# A nanobody interface on a Bacteroidales pyrophosphokinase

The target was 2-amino-4-hydroxy-6-hydroxymethyldihydropteridine pyrophosphokinase, an enzyme of folate synthesis, from Bacteroidales. The site covered a helical stretch near its C-terminus and the neighboring strands and loops.

Target sequence: MNRAIVCLGSNVPGGKLLVKKSCVEIRGLVSSAKFSSCYETVPVSSIPQPNYHNCVGVLETELEFEDLFRIFKEMEKAAGRTPGGKKVGIVPLDIDIAMWNDEIKKPRDMMQDYMQIGLMELNDPSCRLVK

Starting nanobody sequence: EVQLVESGGGLVQAGGSLRLSCAASGFNFILNMMYWYRQAPGKQRVVVASIGFNGLSRYSNSVKGRFTISRDNAKNTVYLQMNSLKPEDTAVYYCARQRILLIDEPLHWGQGTQVTVSS

Predicted structure:
Amino acid sequence: MNRAIVCLGSNVPGGKLLVKKSCVEIRGLVSSAKFSSCYETVPVSSIPQPNYHNCVGVLETELEFEDLFRIFKEMEKAAGRTPGGKKVGIVPLDIDIAMWNDEIKKPRDMMQDYMQIGLMELNDPSCRLVK
Amino acid sequence: EVQLVESGGGLVQAGGSLRLSCAASGFNFILNMMYWYRQAPGKQRVVVASIGFNGLSRYSNSVKGRFTISRDNAKNTVYLQMNSLKPEDTAVYYCARQRILLIDEPLHWGQGTQVTVSS
């Protein structure tokens, strides 16, 4: 059984719904999944762009990394992600595998607020803690 | 073996301050969410504060504005600065950790340190 931490993001109109639908689709692909709420964050890039809607998930799956990565790339493409759009800060859907079986795949992302907010929420299921 | 060792508790008058420390060993400290819990006599153990890898912190409503959680990743240590202490803060304070990949896993607890606030 493999374990993953994933982060979903979108900065386009309707992106919140797209992120939520993507979480549902991922839940159908893996053995188990727990997702944070969908929350809004300011972009960390200097490129002018809209705010993101993010969701963080902890997954269990029998799939290998390369298989899950390929599926996520297909989901991004189906949502309209293009290389040209990314260069100008338009991200219809971004699904990153930030951690895989204790290996940090995205060390810069793991340290960002958009990652930490979701991870801390998943570790406070009763919502007893506030900012 | 995972070890969490709390220290810095004691007897203090209301309005006073204490700083708790938690020395951690036997795990990759950076990959763990760290917590302070407390258990008052006859009560359930409840979360007081949490801190993520980058220092992002959260607090219960009962301690917000009075307590500050912090971590020193170089020393594998978590701190709880407790200011403006009240008799209601009297409890055993526990340090805890949870691995970020195993959110269903039971929390790993320290032995606790007693804080007693007299009025």

All structures and binding effects described here were computed, and none was measured. Residues are numbered sequentially along each chain, not by an antibody scheme. Every swap was made in the nanobody, and each mutant was compared with the template, the best design up to that point.

## CDR1 and CDR3 around the target's Asn123

The first mutant combined methionine 33 to phenylalanine with glutamine 98 to arginine. Met33 had rested on the target's Leu119 and Met120, while Gln98 grazed Asn123. Predicted affinity was essentially unchanged, and the template stayed. Phe33 added contact with Asn123 and Arg98 hydrogen-bonded to that residue's backbone, without evident net benefit.

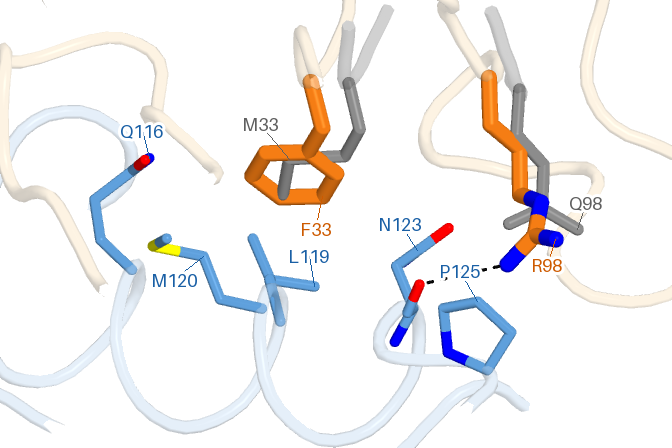
Methionine 33 to phenylalanine and glutamine 98 to arginine, with old side chains gray, new ones orange and target residues, including Leu119, Met120 and Asn123, blue. These views use one predicted model apiece and draw its polar contacts as dashes; the text follows the consensus of the predictions, so the two can differ.

Isoleucine 103 to proline altered another residue lying against the target's Asn123. This mutant was predicted to bind far better and became the template. Pro103 lay instead on Val58 in a target strand, and the binder's Met33 reached Asn123. Proline restricts the backbone, so it may have held CDR3 in a favorable shape while presenting a nonpolar ring to the valine.

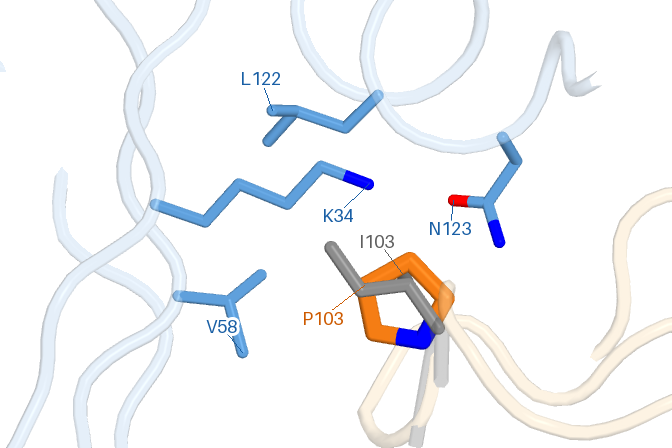
Isoleucine 103 to proline, with target Lys34, Val58, Leu122 and Asn123.

## CDR2 and its neighbors on the helical face

Leucine 56 to glutamine was paired with aspartate 104 to glutamine. Leu56 had covered the target's Gln116, Ile117 and Met120, and Asp104 had formed a salt bridge with its Lys34. Predicted affinity decreased sharply. Gln56 kept only Met120, and the neutral Gln104 could not form the bridge. Lost nonpolar packing, lost charge pairing or both could have been responsible.

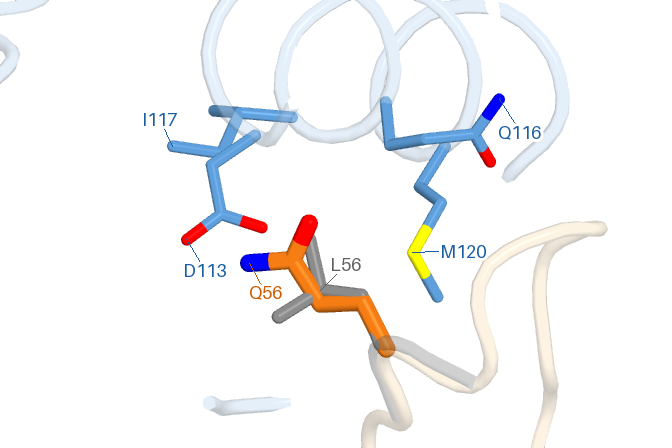
Leucine 56 to glutamine, with target Gln116, Ile117 and Met120.

The next mutant carried tyrosine 35 to tryptophan and arginine 58 to glycine. On the target, Tyr35 had hydrogen-bonded to the Asn123 backbone, and Arg58 had stretched across Met120 and the tail residues Leu129, Val130 and Lys131. The pair came out far behind in the prediction. Trp35 touched Asn123 and Asp124 without the hydrogen bond, and Gly58 scarcely reached the target. Glycine probably left a gap, although the tryptophan may also have contributed.

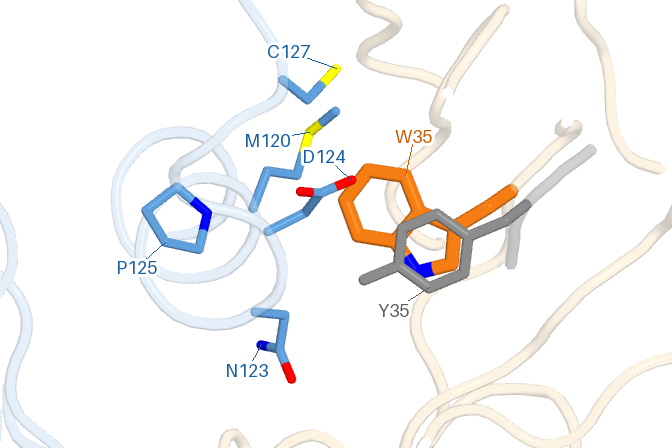
Tyrosine 35 to tryptophan, near target Asn123, Asp124 and Pro125.

Leucine 56 to serine changed only the residue covering the target's Gln116, Ile117 and Met120. The swap was predicted to destabilize the complex. Ser56 made only glancing contacts, and the binder's Asn54 lost its hydrogen bond to target Asp113. Serine was probably too small and polar for this largely nonpolar patch.

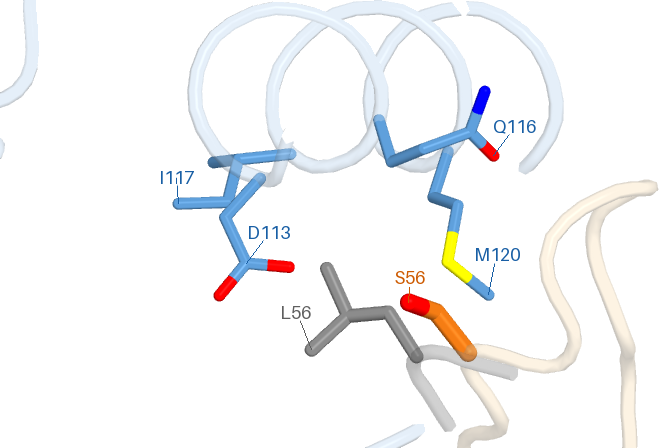
Leucine 56 to serine, beside target Asp113, Gln116, Ile117 and Met120.

Leucine 56 to isoleucine, on the same patch, came with arginine 99 to tyrosine, where the arginine had only brushed the target's Asn123. The mutant was predicted to bind worse. Ile56 kept Gln116 and Ile117 but lost Met120, while Tyr99 hydrogen-bonded to target Asp102. Branching nearer the backbone may have denied isoleucine the reach of leucine, though the swaps were not separated.

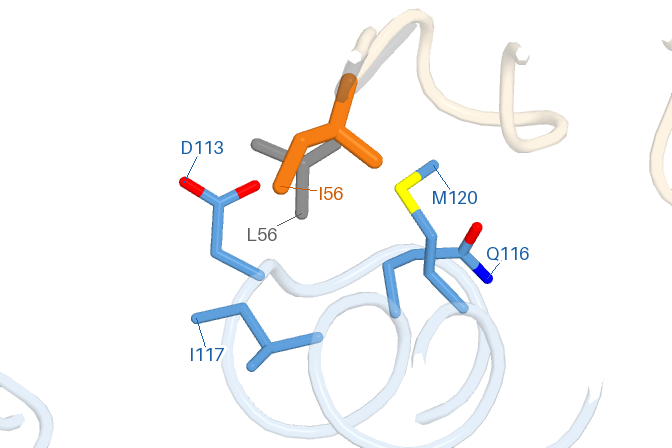
Leucine 56 to isoleucine, facing target Gln116, Ile117 and Met120.

## CDR1 on the helix and CDR3 on the strands

Methionine 33 to leucine was combined with leucine 102 to tyrosine. Met33 had touched the target's Leu119, Met120 and Asn123, and Leu102 its Arg3. Predicted affinity increased, and both swaps entered the template. Leu33 kept Met120 and Asn123, while the binder's Phe53 picked up Leu119. Tyr102 stayed on Arg3, to which the binder's Leu101 formed a backbone hydrogen bond. An aromatic ring can lie favorably against arginine, and leucine is less flexible than methionine, so either swap could have helped.

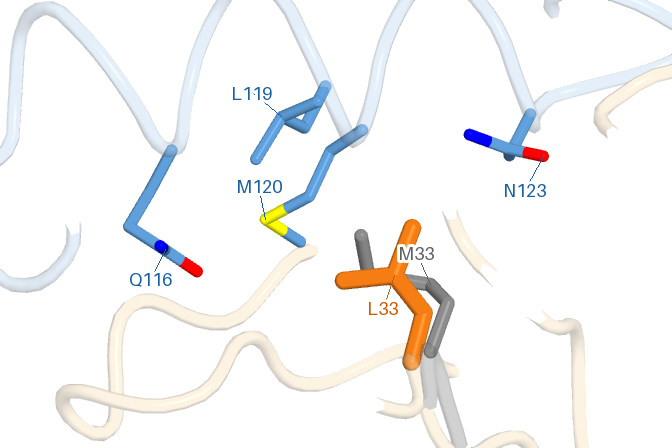
Methionine 33 to leucine, with target Leu119, Met120 and Asn123.

## The helical face and the C-terminal tail

Leucine 56 to asparagine and arginine 58 to lysine replaced residues that together spanned the target's Gln116, Ile117, Met120 and tail. The swaps were predicted to destabilize the complex greatly. Each new side chain retained only Met120. Asparagine probably covered the nonpolar patch poorly, and lysine preserved arginine's charge without its broad, flat end.

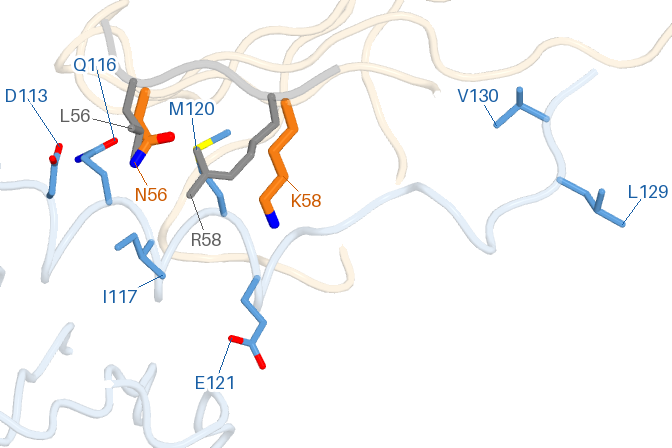
Leucine 56 to asparagine and arginine 58 to lysine, with target Ile117, Met120, Leu129 and Val130.

Leucine 56 to phenylalanine enlarged the side chain over the target's Gln116, Ile117 and Met120. This mutant came out behind in the prediction. Phe56 kept those partners and added Asp113, while the binder's Phe53 lost target Leu119. The contacts offered no clear explanation, but a rigid ring may have fitted less well than leucine.

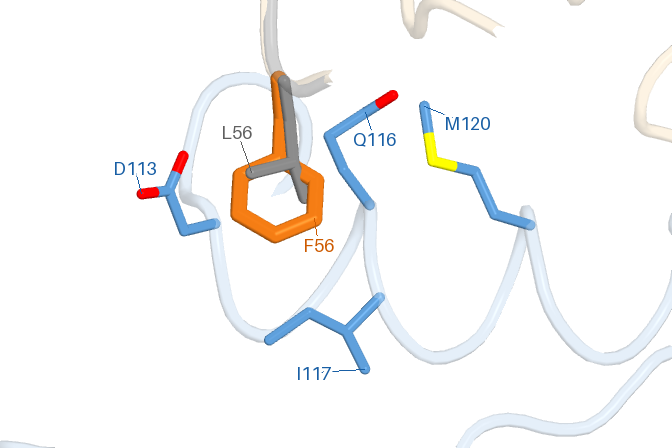
Leucine 56 to phenylalanine, among target Asp113, Gln116, Ile117 and Met120.

Phenylalanine 53 to tyrosine was joined by asparagine 54 to histidine. Phe53 had sat against the target's Met110, Met111, Gln116 and Leu119, and Asn54 had hydrogen-bonded to Asp113 and the Met111 backbone. A large decrease in predicted affinity followed. Tyr53 gained a hydrogen bond to the Met110 backbone, but His54 lost those of asparagine, bonding instead to Gln116 through its own backbone. Histidine may have mismatched this polar spot, or the added hydroxyl may have been costly to bury.

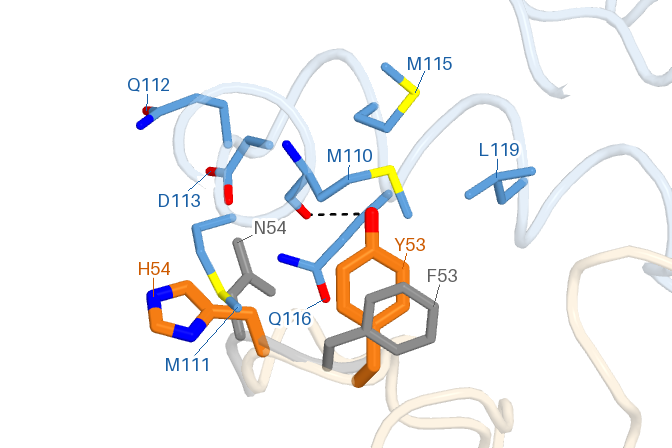
Phenylalanine 53 to tyrosine and asparagine 54 to histidine, with target Met110, Met111, Asp113 and Gln116.

Another mutant paired leucine 33 to phenylalanine with arginine 58 to lysine. Leu33 had contacted the target's Met120 and Asn123, and Arg58 its Met120 and tail. The design was predicted to bind much worse. Phe33 added Leu119, but Lys58 left the tail, and the binder's Tyr59 lost its backbone hydrogen bond with target Val130. Lysine seemed the likelier cause, since Phe33 had been tolerated earlier, albeit in a different setting.

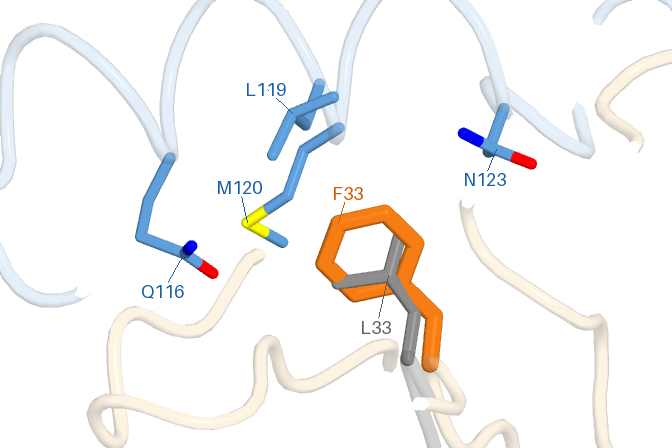
Leucine 33 to phenylalanine, beside target Leu119, Met120 and Asn123.

Arginine 58 to methionine and tyrosine 59 to valine changed both the side chain spanning the target's Met120 and tail and the neighbor whose backbone paired with Val130. Predicted affinity decreased. Met58 lay on Met120, Cys127, Arg128 and Leu129, but Val59 made no lasting contact, and the binder's Lys64 released target Lys131. The new packing apparently did not make up for what was lost.

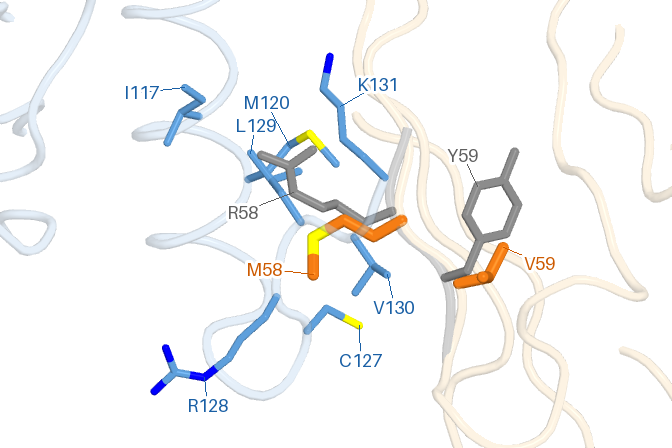
Arginine 58 to methionine and tyrosine 59 to valine, with target Met120 and Cys127 through Lys131.

Arginine 58 to glutamate and tyrosine 59 to leucine replaced the same partners of the target's Met120 and tail. The prediction placed this mutant behind the template. Glu58 touched only Met120, while Leu59 and the binder's Lys64 had no steady hold on the tail. Charge reversal alone seemed an insufficient explanation, because mutants with lysine at position 58 had also fallen behind.

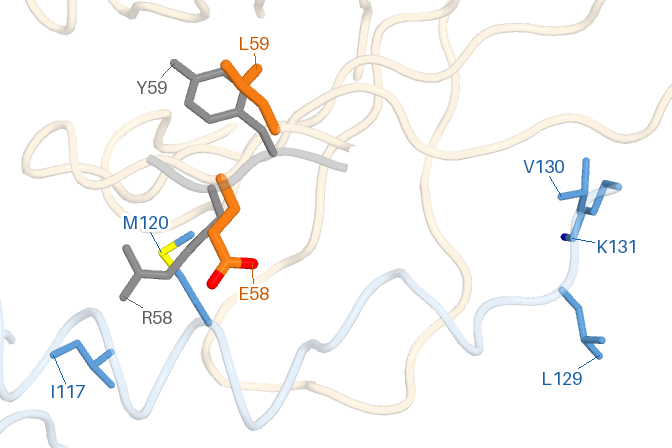
Arginine 58 to glutamate and tyrosine 59 to leucine, with target Met120, Leu129, Val130 and Lys131.

Serine 50 to lysine lengthened a residue that had only skimmed the target's Met120 and Leu129. The mutant came out about level in the prediction and was not carried forward. Lys50 lay against both residues and hydrogen-bonded to the Met120 backbone. The cost of confining a flexible, charged side chain may have offset these gains.

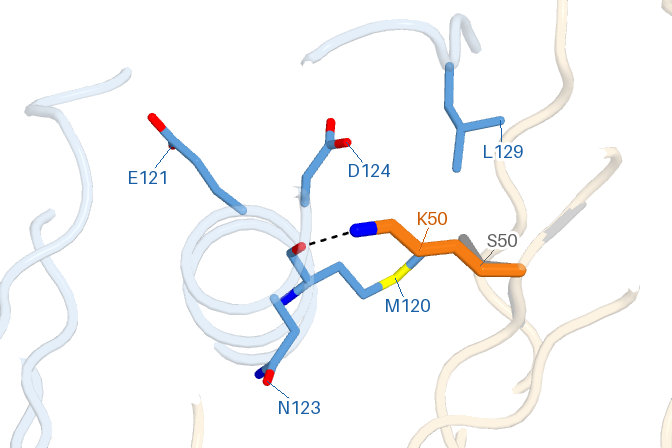
Serine 50 to lysine, near target Met120, Glu121 and Leu129.

## CDR1 and CDR2 near the target's Ile104 and Met110

Leucine 31 to isoleucine was combined with phenylalanine 53 to leucine. Leu31 had rested on the target's Met99 and Ile104, and Phe53 on its Met110, Met111, Gln116 and Leu119. The swaps were predicted to stabilize the complex, and both were kept. Ile31 retained the same partners, and Leu53 all but Leu119, while the binder's Arg58 lost target Val130 and Lys131. The contacts did not explain the gain, though a better nonpolar fit at either position was plausible.

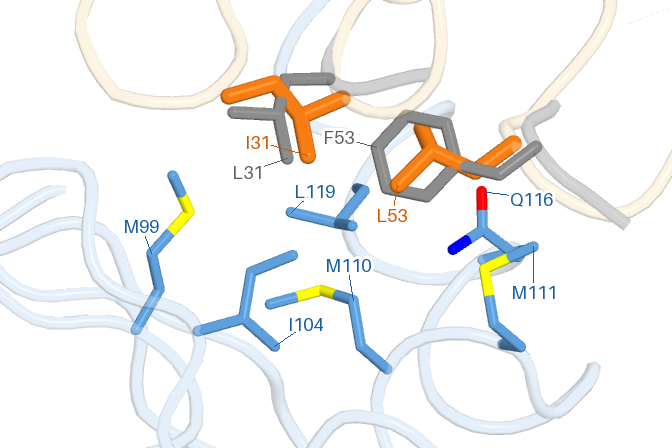
Leucine 31 to isoleucine and phenylalanine 53 to leucine, with target Met99, Ile104, Met110 and Met111.

## The interface as a whole

The best design carried Ile31, Leu33, Leu53, Tyr102 and Pro103. It was predicted to bind far better than the starting nanobody, and its interface was modelled with confidence.

Final nanobody sequence: EVQLVESGGGLVQAGGSLRLSCAASGFNFIINLMYWYRQAPGKQRVVVASIGLNGLSRYSNSVKGRFTISRDNAKNTVYLQMNSLKPEDTAVYYCARQRILYPDEPLHWGQGTQVTVSS

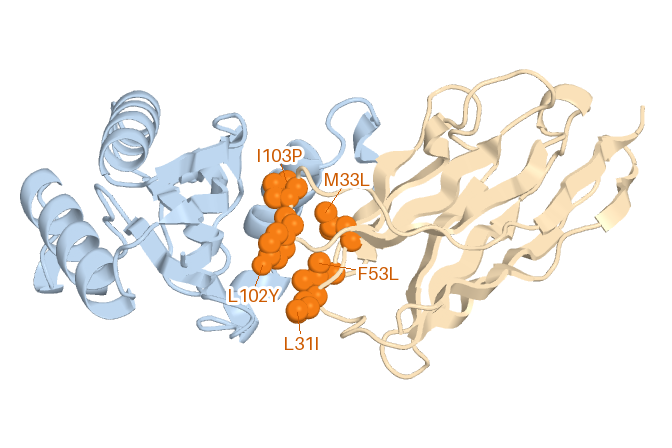
The final complex, with the target pale blue, the binder pale orange and side chains that differ from the start as orange spheres.

On the target's helical face, the predictions favored leucines at binder positions 33, 53 and 56, with the clearest evidence at 56. Beside them, the binder's Asn54 hydrogen-bonded to target Met111 and Asp113, and its Arg58 lay on Met120. The nonpolar Ile31 covered the target's Met99 and Ile104.

On the strands, the predictions favored proline at binder position 103, against target Val58. The binder's nonpolar Ile100 and Leu101, never varied, covered target Ile5 and Met99, while the aromatic Tyr102 met Arg3 and the acidic Asp104 paired with Lys34. Support for Ile31, Leu33, Leu53 and Tyr102 came only from paired swaps.

The predictions argued against small polar or aromatic residues at binder position 56. Every mutant that replaced Arg58 also fell behind, as did those replacing Tyr35, Asn54, Tyr59 or Asp104, although each carried a second swap. Overall, they favored well-fitted, medium-sized nonpolar side chains around the existing polar anchors, and added contacts alone were a poor guide to improvement.